The target was an MmcQ/YjbR family DNA-binding protein from Streptomyces.

Target sequence: MSASGDRLQDTARRAALALPDVSHGYPFTPGLDVYKVAGKVFLIVTDDPDEQIITVKCEPEHARAHVRGYASITPGRYLDKRHWISLGPGPGITERLITDAVEDSYDLVAERLPRPAPRVRRARRRRVVPEPPADPRRLRQGQ

Starting nanobody, numbered sequentially along the chain: EVQLVESGGGVVQPGGSLRLSCVASRIIVEDRFMAWYRQTPGNQRDWLATIDANGIIEYADSVKGRFTVSRDNAKNTVYLQMNSLRPEDTALYYCRDLLDDYWGQGTLVTVSS

Backbone model:
Amino acid sequence: MSASGDRLQDTARRAALALPDVSHGYPFTPGLDVYKVAGKVFLIVTDDPDEQIITVKCEPEHARAHVRGYASITPGRYLDKRHWISLGPGPGITERLITDAVEDSYDLVAERLPRPAPRVRRARRRRVVPEPPADPRRLRQGQ
Amino acid sequence: EVQLVESGGGVVQPGGSLRLSCVASRIIVEDRFMAWYRQTPGNQRDWLATIDANGIIEYADSVKGRFTVSRDNAKNTVYLQMNSLRPEDTALYYCRDLLDDYWGQGTLVTVSS
């Protein structure tokens, strides 16, 4: 267990709980704190002192860029490796990056317009406003 | 629409074995966080085991050592091998996709002498 891992996970939880209509709990195993919007998972916090990570949904192009750009970001631990990434503490893993990752995951899952400012994620090519269903299901996520 | 279909339930004597199957459509089980649950009348569904997309498997203490999860990615199927069955294992057994919260209809296992 490390202070930087605790800070990463606390930041992610706070970011998730600041978003509307979020529920969370341990619906599967006692070691995974799962955050949902409209019944869909957007954040998993791994309560394991030996593996203090978070896992979030990410567009595949951005997921690959994160994995290449950060030593502590890997393809998603629990889920399909194209659409999910896991973040551990490490170089460049700032509170801003963590918060942005959680909010972007929420937006992808919720299929809604982006949260109102003040987000400062201007470096990404994708706007937070897209029509989000990358999944062929016709049920609306997050609504 | 995602469908999860369990099969392999039946009547077996104490000490016996059964293998349950969960065949999935419209999702790829290899990419999913899949679970087995069971339910007895009047009770909540109890978690038994999970298998994640990396193949890491976890078991509830009540079944560890007796139950084994596996999957066959070519058949898009998750299995639950149940050994040393006891009367208290009598239940309706469910497969679940944990991320999108899809459930199968269940397959009944009855352990009685």
């Amino acid at each position: 267990m490390s202070a930087s891992g605790d800070r990463l996970q606390d930041t992610a939880r706070r970011a998730a709980l600041a978003l509307p209509d979020v529920s969370h709990g341990y619906p599967f195993t006692p070691g995974l704190d799962v955050y949902k919007v409209a019944g869909k998972v957007f954040l998993i916090v791994t309560d394991d002192p030996d593996e203090q990570i978070i896992t979030v949904k990410c567009e595949p192009e951005h997921a690959r860029a994160h994995v290449r750009g950060y030593a502590s970001i890997t393809p998603g631990r629990y889920l399909d490796k194209r659409h999910w990434i896991s973040l551990g503490p490490g170089p460049g893993i700032t509170e801003r990056l963590i918060t942005d990752a959680v909010e972007d995951s929420y937006d992808l899952v919720a299929e809604r317009l982006p949260r109102p400012a003040p987000r400062v994620r201007r470096a990404r090519r994708r706007r937070v406003v897209p029509e989000p269903p990358a999944d062929p299901r016709r049920l609306r996520q997050g609504q | 629409e995602v469908q999860l279909v369990e099969s392999g339930g039946g009547v077996v004597q104490p000490g016996g074995s059964l293998r349950l199957s969960c065949v999935a459509s419209r999702i790829i089980v290899e990419d999913r966080f899949m679970a087995w649950y069971r339910q007895t009348p009047g009770n909540q569904r109890d978690w038994l085991a999970t298998i994640d997309a990396n193949g890491i498997i976890e078991y509830a203490d009540s079944v560890k050592g007796r139950f084994t999860v596996s999957r066959d990615n070519a058949k898009n199927t998750v299995y639950l091998q149940m050994n040393s069955l006891r009367p208290e294992d009598t239940a309706l057994y469910y497969c679940r996709d944990l991320l999108d919260d899809y459930w199968g209809q269940g397959t009944l296992v009855t352990v009685s002498s």

All structures here were modelled, and every effect on binding came from a computed interface score rather than an experiment.

The first design put tyrosine in place of Asp31, in the binder's CDR1, and was predicted to bind worse. The aspartate had rested against the target's Asp80, sharing a backbone hydrogen bond with it despite their like charges. Tyrosine removed that repulsion in principle, but no reliable binding mode emerged, so the starting nanobody remained the template.

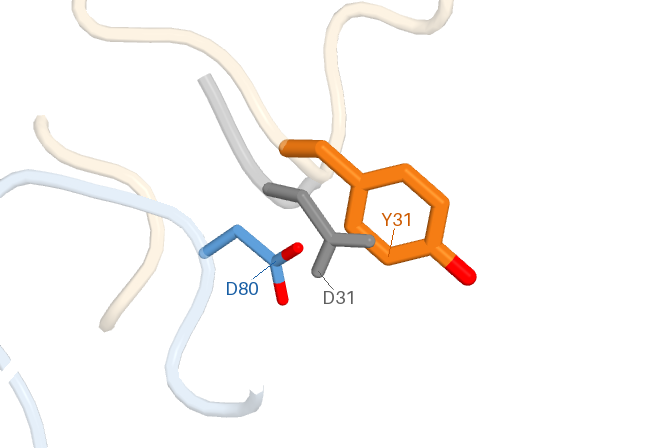
Tyrosine in place of Asp31 near the target's Asp80, with the old side chain in gray, the new one in orange and the target in blue. Dashes in these pictures mark polar contacts in a single prediction; the text counts only contacts that most of the models share.

Next, CDR2 received serine in place of Ala53 and valine in place of Ile56. Predicted binding was about the same. Serine added hydrogen bonds to the backbone of the target's Tyr78 and Leu79, but the shorter valine only grazed the target's Arg77, and the binder's Asp101 lost a salt bridge to Lys36. Gains and losses may have cancelled, and the template stood.

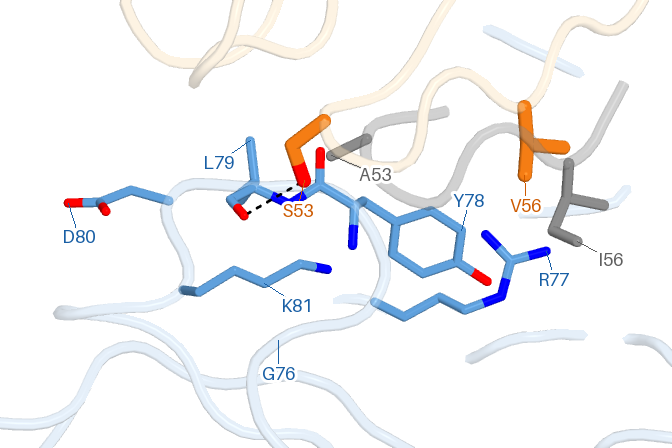
Serine in place of Ala53 and valine in place of Ile56, beside target residues Gly76 to Lys81.

In CDR3, phenylalanine in place of Leu98 and valine in place of Leu99 were together expected to enhance affinity. Leu98 had touched only the target's Phe28, whereas the ring also reached Pro27, Val34, Lys36 and Val41. Val99 kept its predecessor's contacts with the target's Val41 and Leu79, and added packing on Trp84 and a backbone hydrogen bond to Val41. This broader nonpolar fit apparently outweighed the loss of salt bridges from the binder's Asp100 and Asp101 to Lys40 and Lys36. The design became the template.

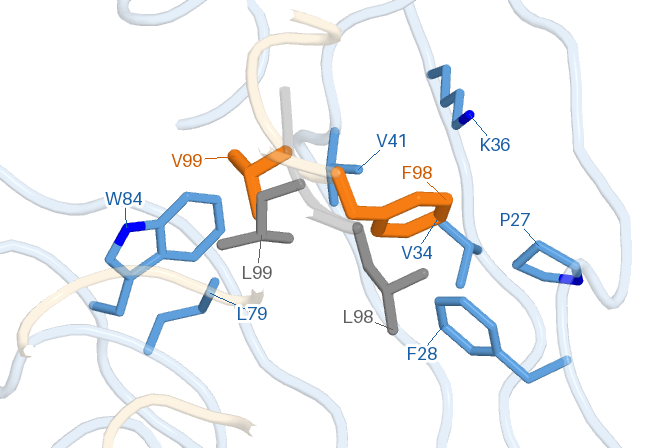
Phenylalanine in place of Leu98 and valine in place of Leu99, among the target's Pro27, Phe28, Val34, Lys36, Val41, Leu79 and Trp84.

Tyrosine in place of Asn54, in CDR2, left the score essentially unchanged. Asparagine had hydrogen-bonded to the target's Lys81 and the backbone of Arg77. As the binder shifted, tyrosine bonded instead to the backbone of Pro75 and Gly76 and lay against Gly76, Arg77, Tyr78 and Lys81. Covering more of this loop brought no evident benefit, and the replacement was not kept.

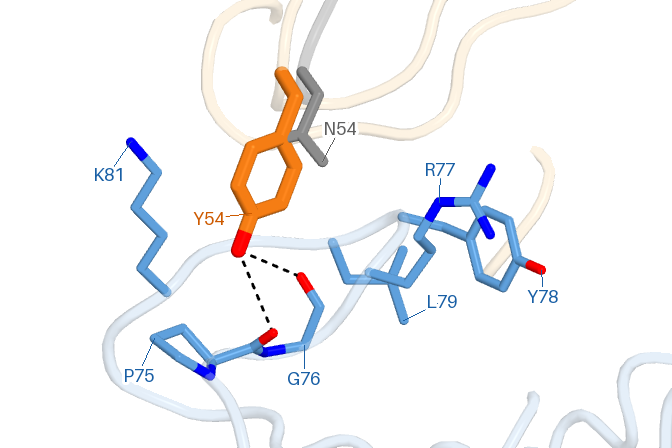
Tyrosine in place of Asn54, with the target's Pro75 to Leu79 and Lys81.

A design with tyrosine in place of Arg26, in CDR1, and leucine in place of Phe98 was strongly disfavored by the calculation. It could not be placed on the target with confidence. Since Arg26 had merely brushed the target's Gln143, losing the well-packed ring at 98 was the likelier cause, though the pairing left that unproven.

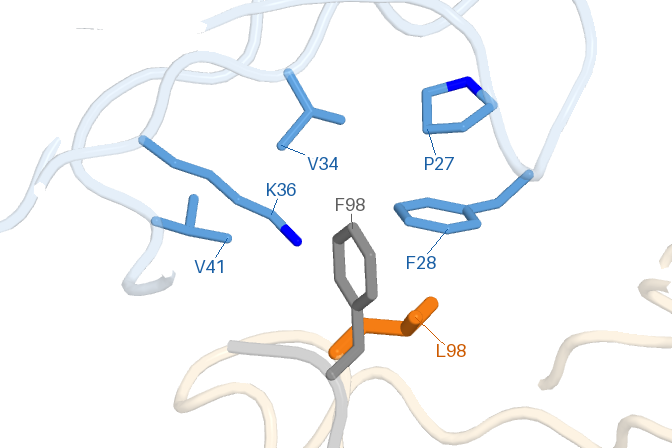
Leucine in place of Phe98, facing the target's Pro27, Phe28, Val34, Lys36 and Val41.

Glutamate in place of Ala53, with serine in place of Asp101, was predicted to weaken binding greatly, and the modelled complex was uncertain. Asp101 had hardly reached the target's Gly39, while Ala53 had lain against the target's Leu79 and bonded to the backbone of Tyr78. A long, charged side chain may have fitted poorly so close to that loop.

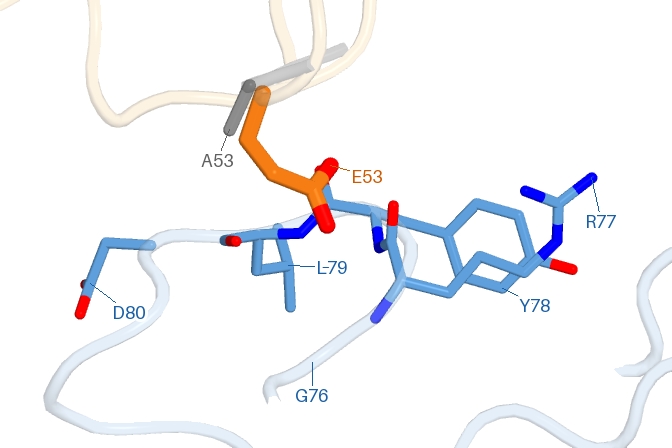
Glutamate in place of Ala53, laid onto the template's pose beside the target's Gly76 to Asp80.

With isoleucine in place of Asp52 and aspartate in place of Asn54, the next design was superior by the score. The binder shifted, and Asp54 formed a salt bridge with the target's Arg77, a natural partner for an acid. Ile52 only skimmed the target's Leu32 and Tyr78, whereas the old aspartate had packed on Tyr78, and the binder's Ala53 lost its backbone hydrogen bond. Both replacements entered the template, their separate effects unresolved.

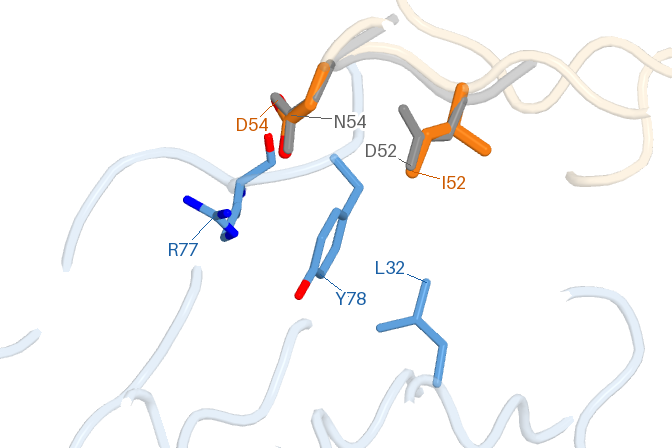
Isoleucine in place of Asp52 and aspartate in place of Asn54, with the old binder laid onto the new pose near the target's Leu32, Arg77 and Tyr78.

Glycine in place of Asp101, in CDR3, was expected to reduce affinity. Both residues made only glancing contact with the target's Gly39, so local contacts did not explain the result. Farther away, the binder's Ala53 and Glu58 lost their packing on Tyr78 and Phe28, perhaps because glycine loosened CDR3 and let the binder move. Asp101 stayed.

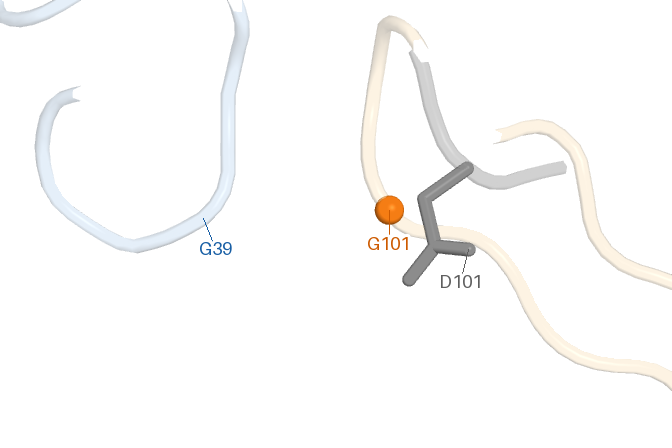
Glycine in place of Asp101, near the target's Gly39.

Tyrosine in place of Phe33, in CDR1, combined with leucine in place of Phe98, was predicted to bind far worse and gave no dependable pose. Phe33 had nestled among the target's Phe28, Ile44, Tyr78 and Leu79, where a hydroxyl might be costly to bury. Leucine also removed the ring at 98, so neither replacement could be blamed alone.

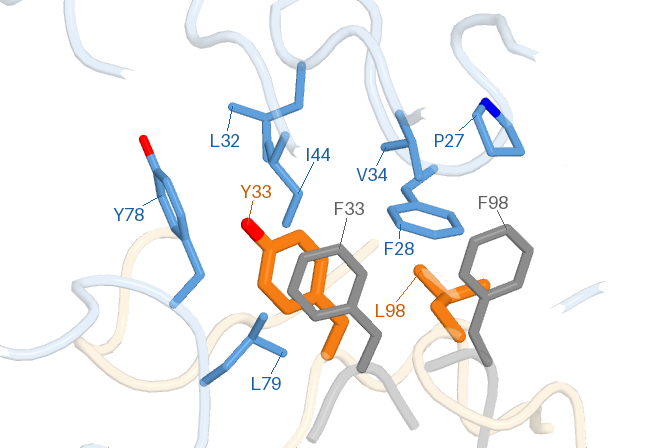
Tyrosine in place of Phe33 and leucine in place of Phe98, with the target's Pro27, Phe28, Leu32, Val34, Ile44, Tyr78 and Leu79.

Aspartate in place of Ile52, a return to the starting residue, was strongly favored by the calculation. The pose shifted again, and Asp52 packed on the target's Tyr78. The binder's Ala53 regained its backbone bond to Tyr78 and its contact with Leu79, while Asp54 bonded to the Tyr78 backbone and paired with Lys81. This became the template. It differed from the template before Ile52 only by Asp54, which suggested that the acid had supplied the earlier gain while isoleucine held it back.

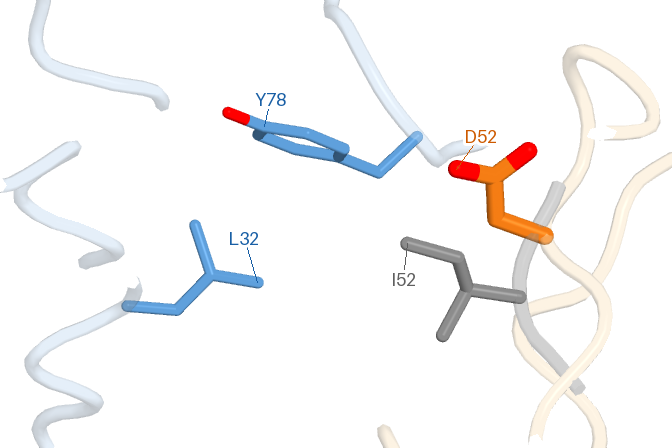
Aspartate in place of Ile52, beside the target's Leu32 and Tyr78.

Then came leucine in place of both Thr50 and Asp52, in CDR2, a design that was inferior by the score. The leucines still touched the target's Phe28 and Tyr78, respectively, but the binder's Phe33 lost contact with Tyr78 and its Asp54 lost the salt bridge to Lys81. The added bulk seemed to disturb its neighbors without reaching anything new, and the template was retained.

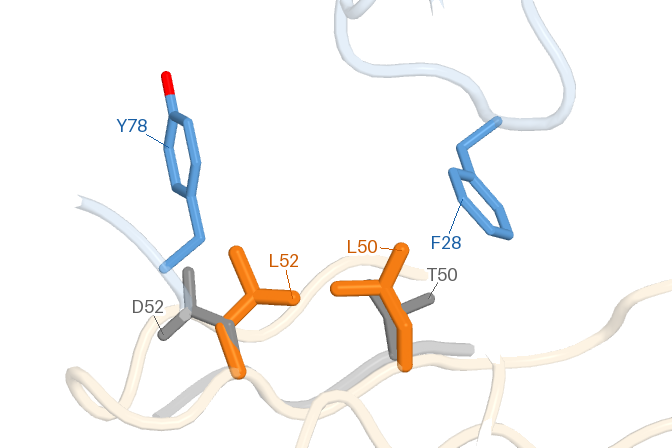
Leucine in place of Thr50 and Asp52, against the target's Phe28 and Tyr78.

Leucine in place of Val99, on its own, was expected to reduce affinity sharply. It kept the backbone bond to the target's Val41 and the packing on Val41, Leu79 and Trp84. Elsewhere, the binder's Phe33 lost Leu79, while its Tyr37 gained a bond to the Pro27 backbone. These small differences hardly explained so large a drop, although valine, compact and suited to an extended backbone, may have sat better against the target's strand.

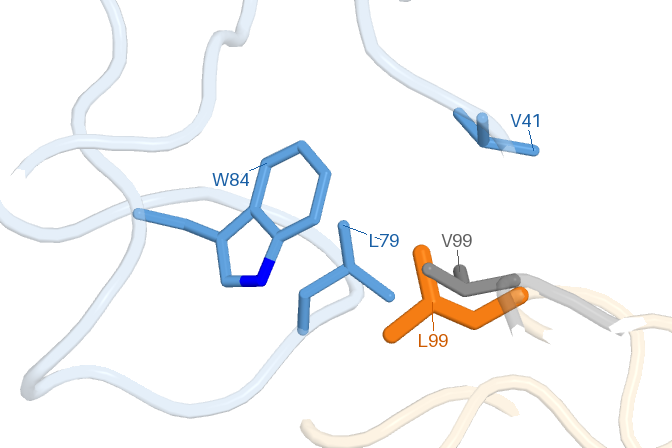
Leucine in place of Val99, among the target's Val41, Leu79 and Trp84.

A design carrying leucine in place of Phe33 and methionine in place of Ala53 was far inferior by the score, with no trustworthy complex. It gave up a ring that had bridged the target's Phe28, Tyr78 and Leu79, and lengthened a side chain already against Leu79. Either replacement could have spoiled the fit.

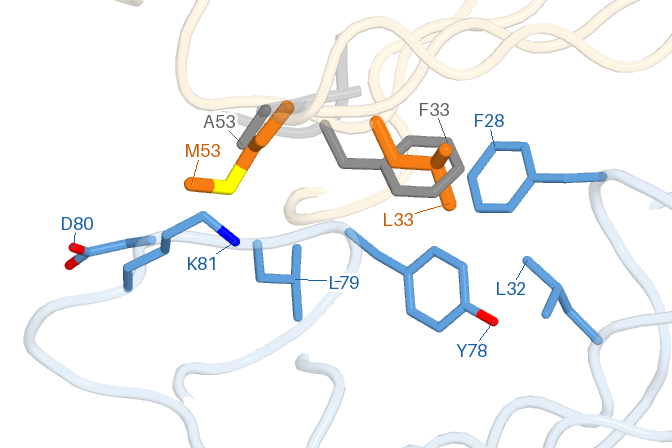
Leucine in place of Phe33 and methionine in place of Ala53, with the target's Phe28, Leu32 and Tyr78 to Lys81.

Tryptophan in place of Val99 was predicted to weaken binding severely, and its position on the target was uncertain. Together with the leucine result, this suggested that the space between the target's Val41, Leu79 and Trp84 had little room for anything larger than valine.

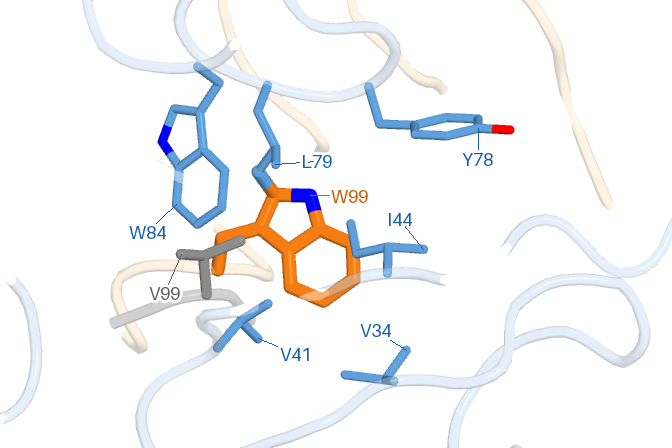
Tryptophan in place of Val99, surrounded by the target's Val34, Val41, Ile44, Tyr78, Leu79 and Trp84.

Tyrosine in place of Asp31, now on the current template, was predicted to bind far worse. The tyrosine scarcely met the target's Leu79 and Asp80, and the backbone hydrogen bond to Asp80 was gone. Keeping that close approach apparently mattered more than relieving the like charges.

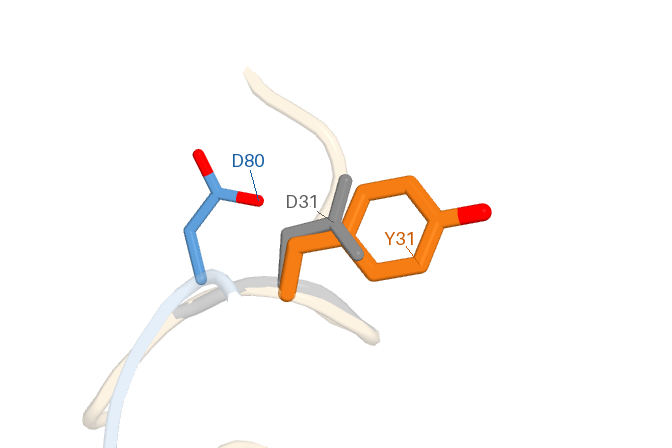
Tyrosine in place of Asp31 near the target's Asp80, with the old binder laid onto the new pose.

The calculation heavily disfavored isoleucine in place of Thr50 together with tryptophan in place of Val99. No convincing pose remained to show whether isoleucine kept threonine's contact with the target's Phe28. Tryptophan alone had already caused a large drop, so little could be inferred about position 50.

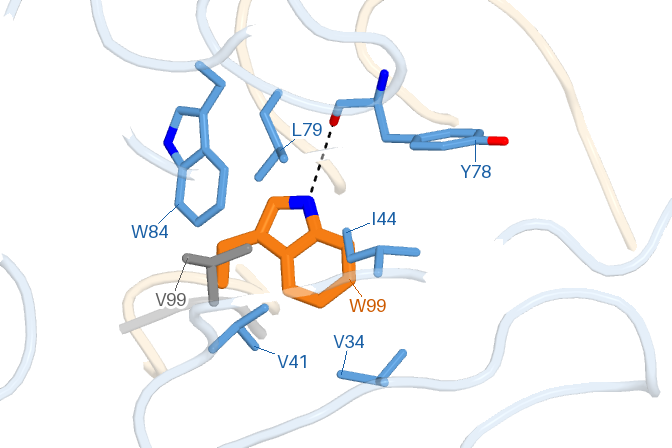
Tryptophan in place of Val99, with the target's Val34, Val41, Ile44, Tyr78, Leu79 and Trp84.

Lysine in place of Asp100, in CDR3, was expected to reduce affinity greatly and left the binding mode unresolved. The aspartate had made a backbone hydrogen bond to the target's Lys40. Even without a salt bridge to lose, reversing the charge beside that lysine plausibly introduced repulsion.

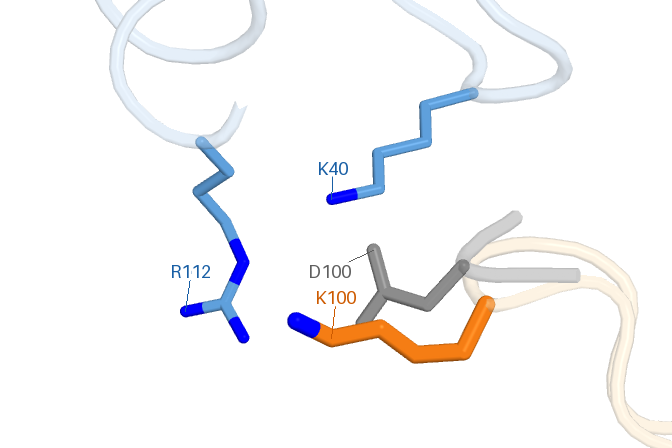
Lysine in place of Asp100, near the target's Lys40 and Arg112.

With glycine in place of Thr50 and lysine in place of Asp54, the design was predicted to bind much worse and could not be positioned reliably. Glycine removed the side chain that had touched the target's Phe28, and lysine put a positive charge where an acid had paired with the target's Lys81. Their separate contributions were unknown.

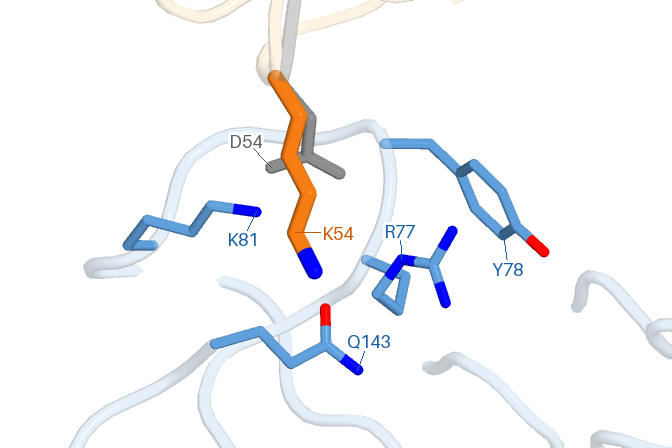
Lysine in place of Asp54, laid onto the template's pose with the target's Arg77, Tyr78, Lys81 and Gln143.

The best design overall was therefore the template with Asp52 restored, which differed from the start by Asp54, Phe98 and Val99. It was predicted to bind far better than the starting nanobody, with a confidently modelled interface.

Its sequence was: EVQLVESGGGVVQPGGSLRLSCVASRIIVEDRFMAWYRQTPGNQRDWLATIDADGIIEYADSVKGRFTVSRDNAKNTVYLQMNSLRPEDTALYYCRDFVDDYWGQGTLVTVSS

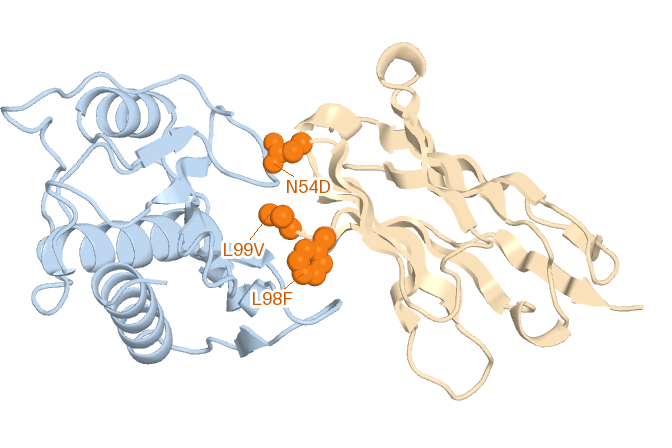
The whole final complex, with the target in pale blue, the binder in pale orange and the side chains that differ from the start as orange spheres.

What the predictions favored against this target was a close-fitting nonpolar center flanked by acids. At the center, the binder's Phe98 covered the patch around the target's Phe28, Val34 and Val41, and its Phe33 spanned Phe28, Tyr78 and Leu79, although neither ring was tested alone. Position 99 called for a compact valine, bonded through its backbone to the target's Val41. Around these, the calculation preferred the binder's Asp54 near Lys81, Asp100 near Lys40 and Asp31 against Asp80, with Asp52 and a small residue at 53 along the target's Tyr78 loop.

The replacements to avoid, by the same predictions, were larger side chains at 99, tyrosine at 31, isoleucine at 52, lysine at 100 and glycine at 101. Paired replacements also cautioned, less firmly, against altering either ring, lengthening position 53 or placing a positive charge at 54.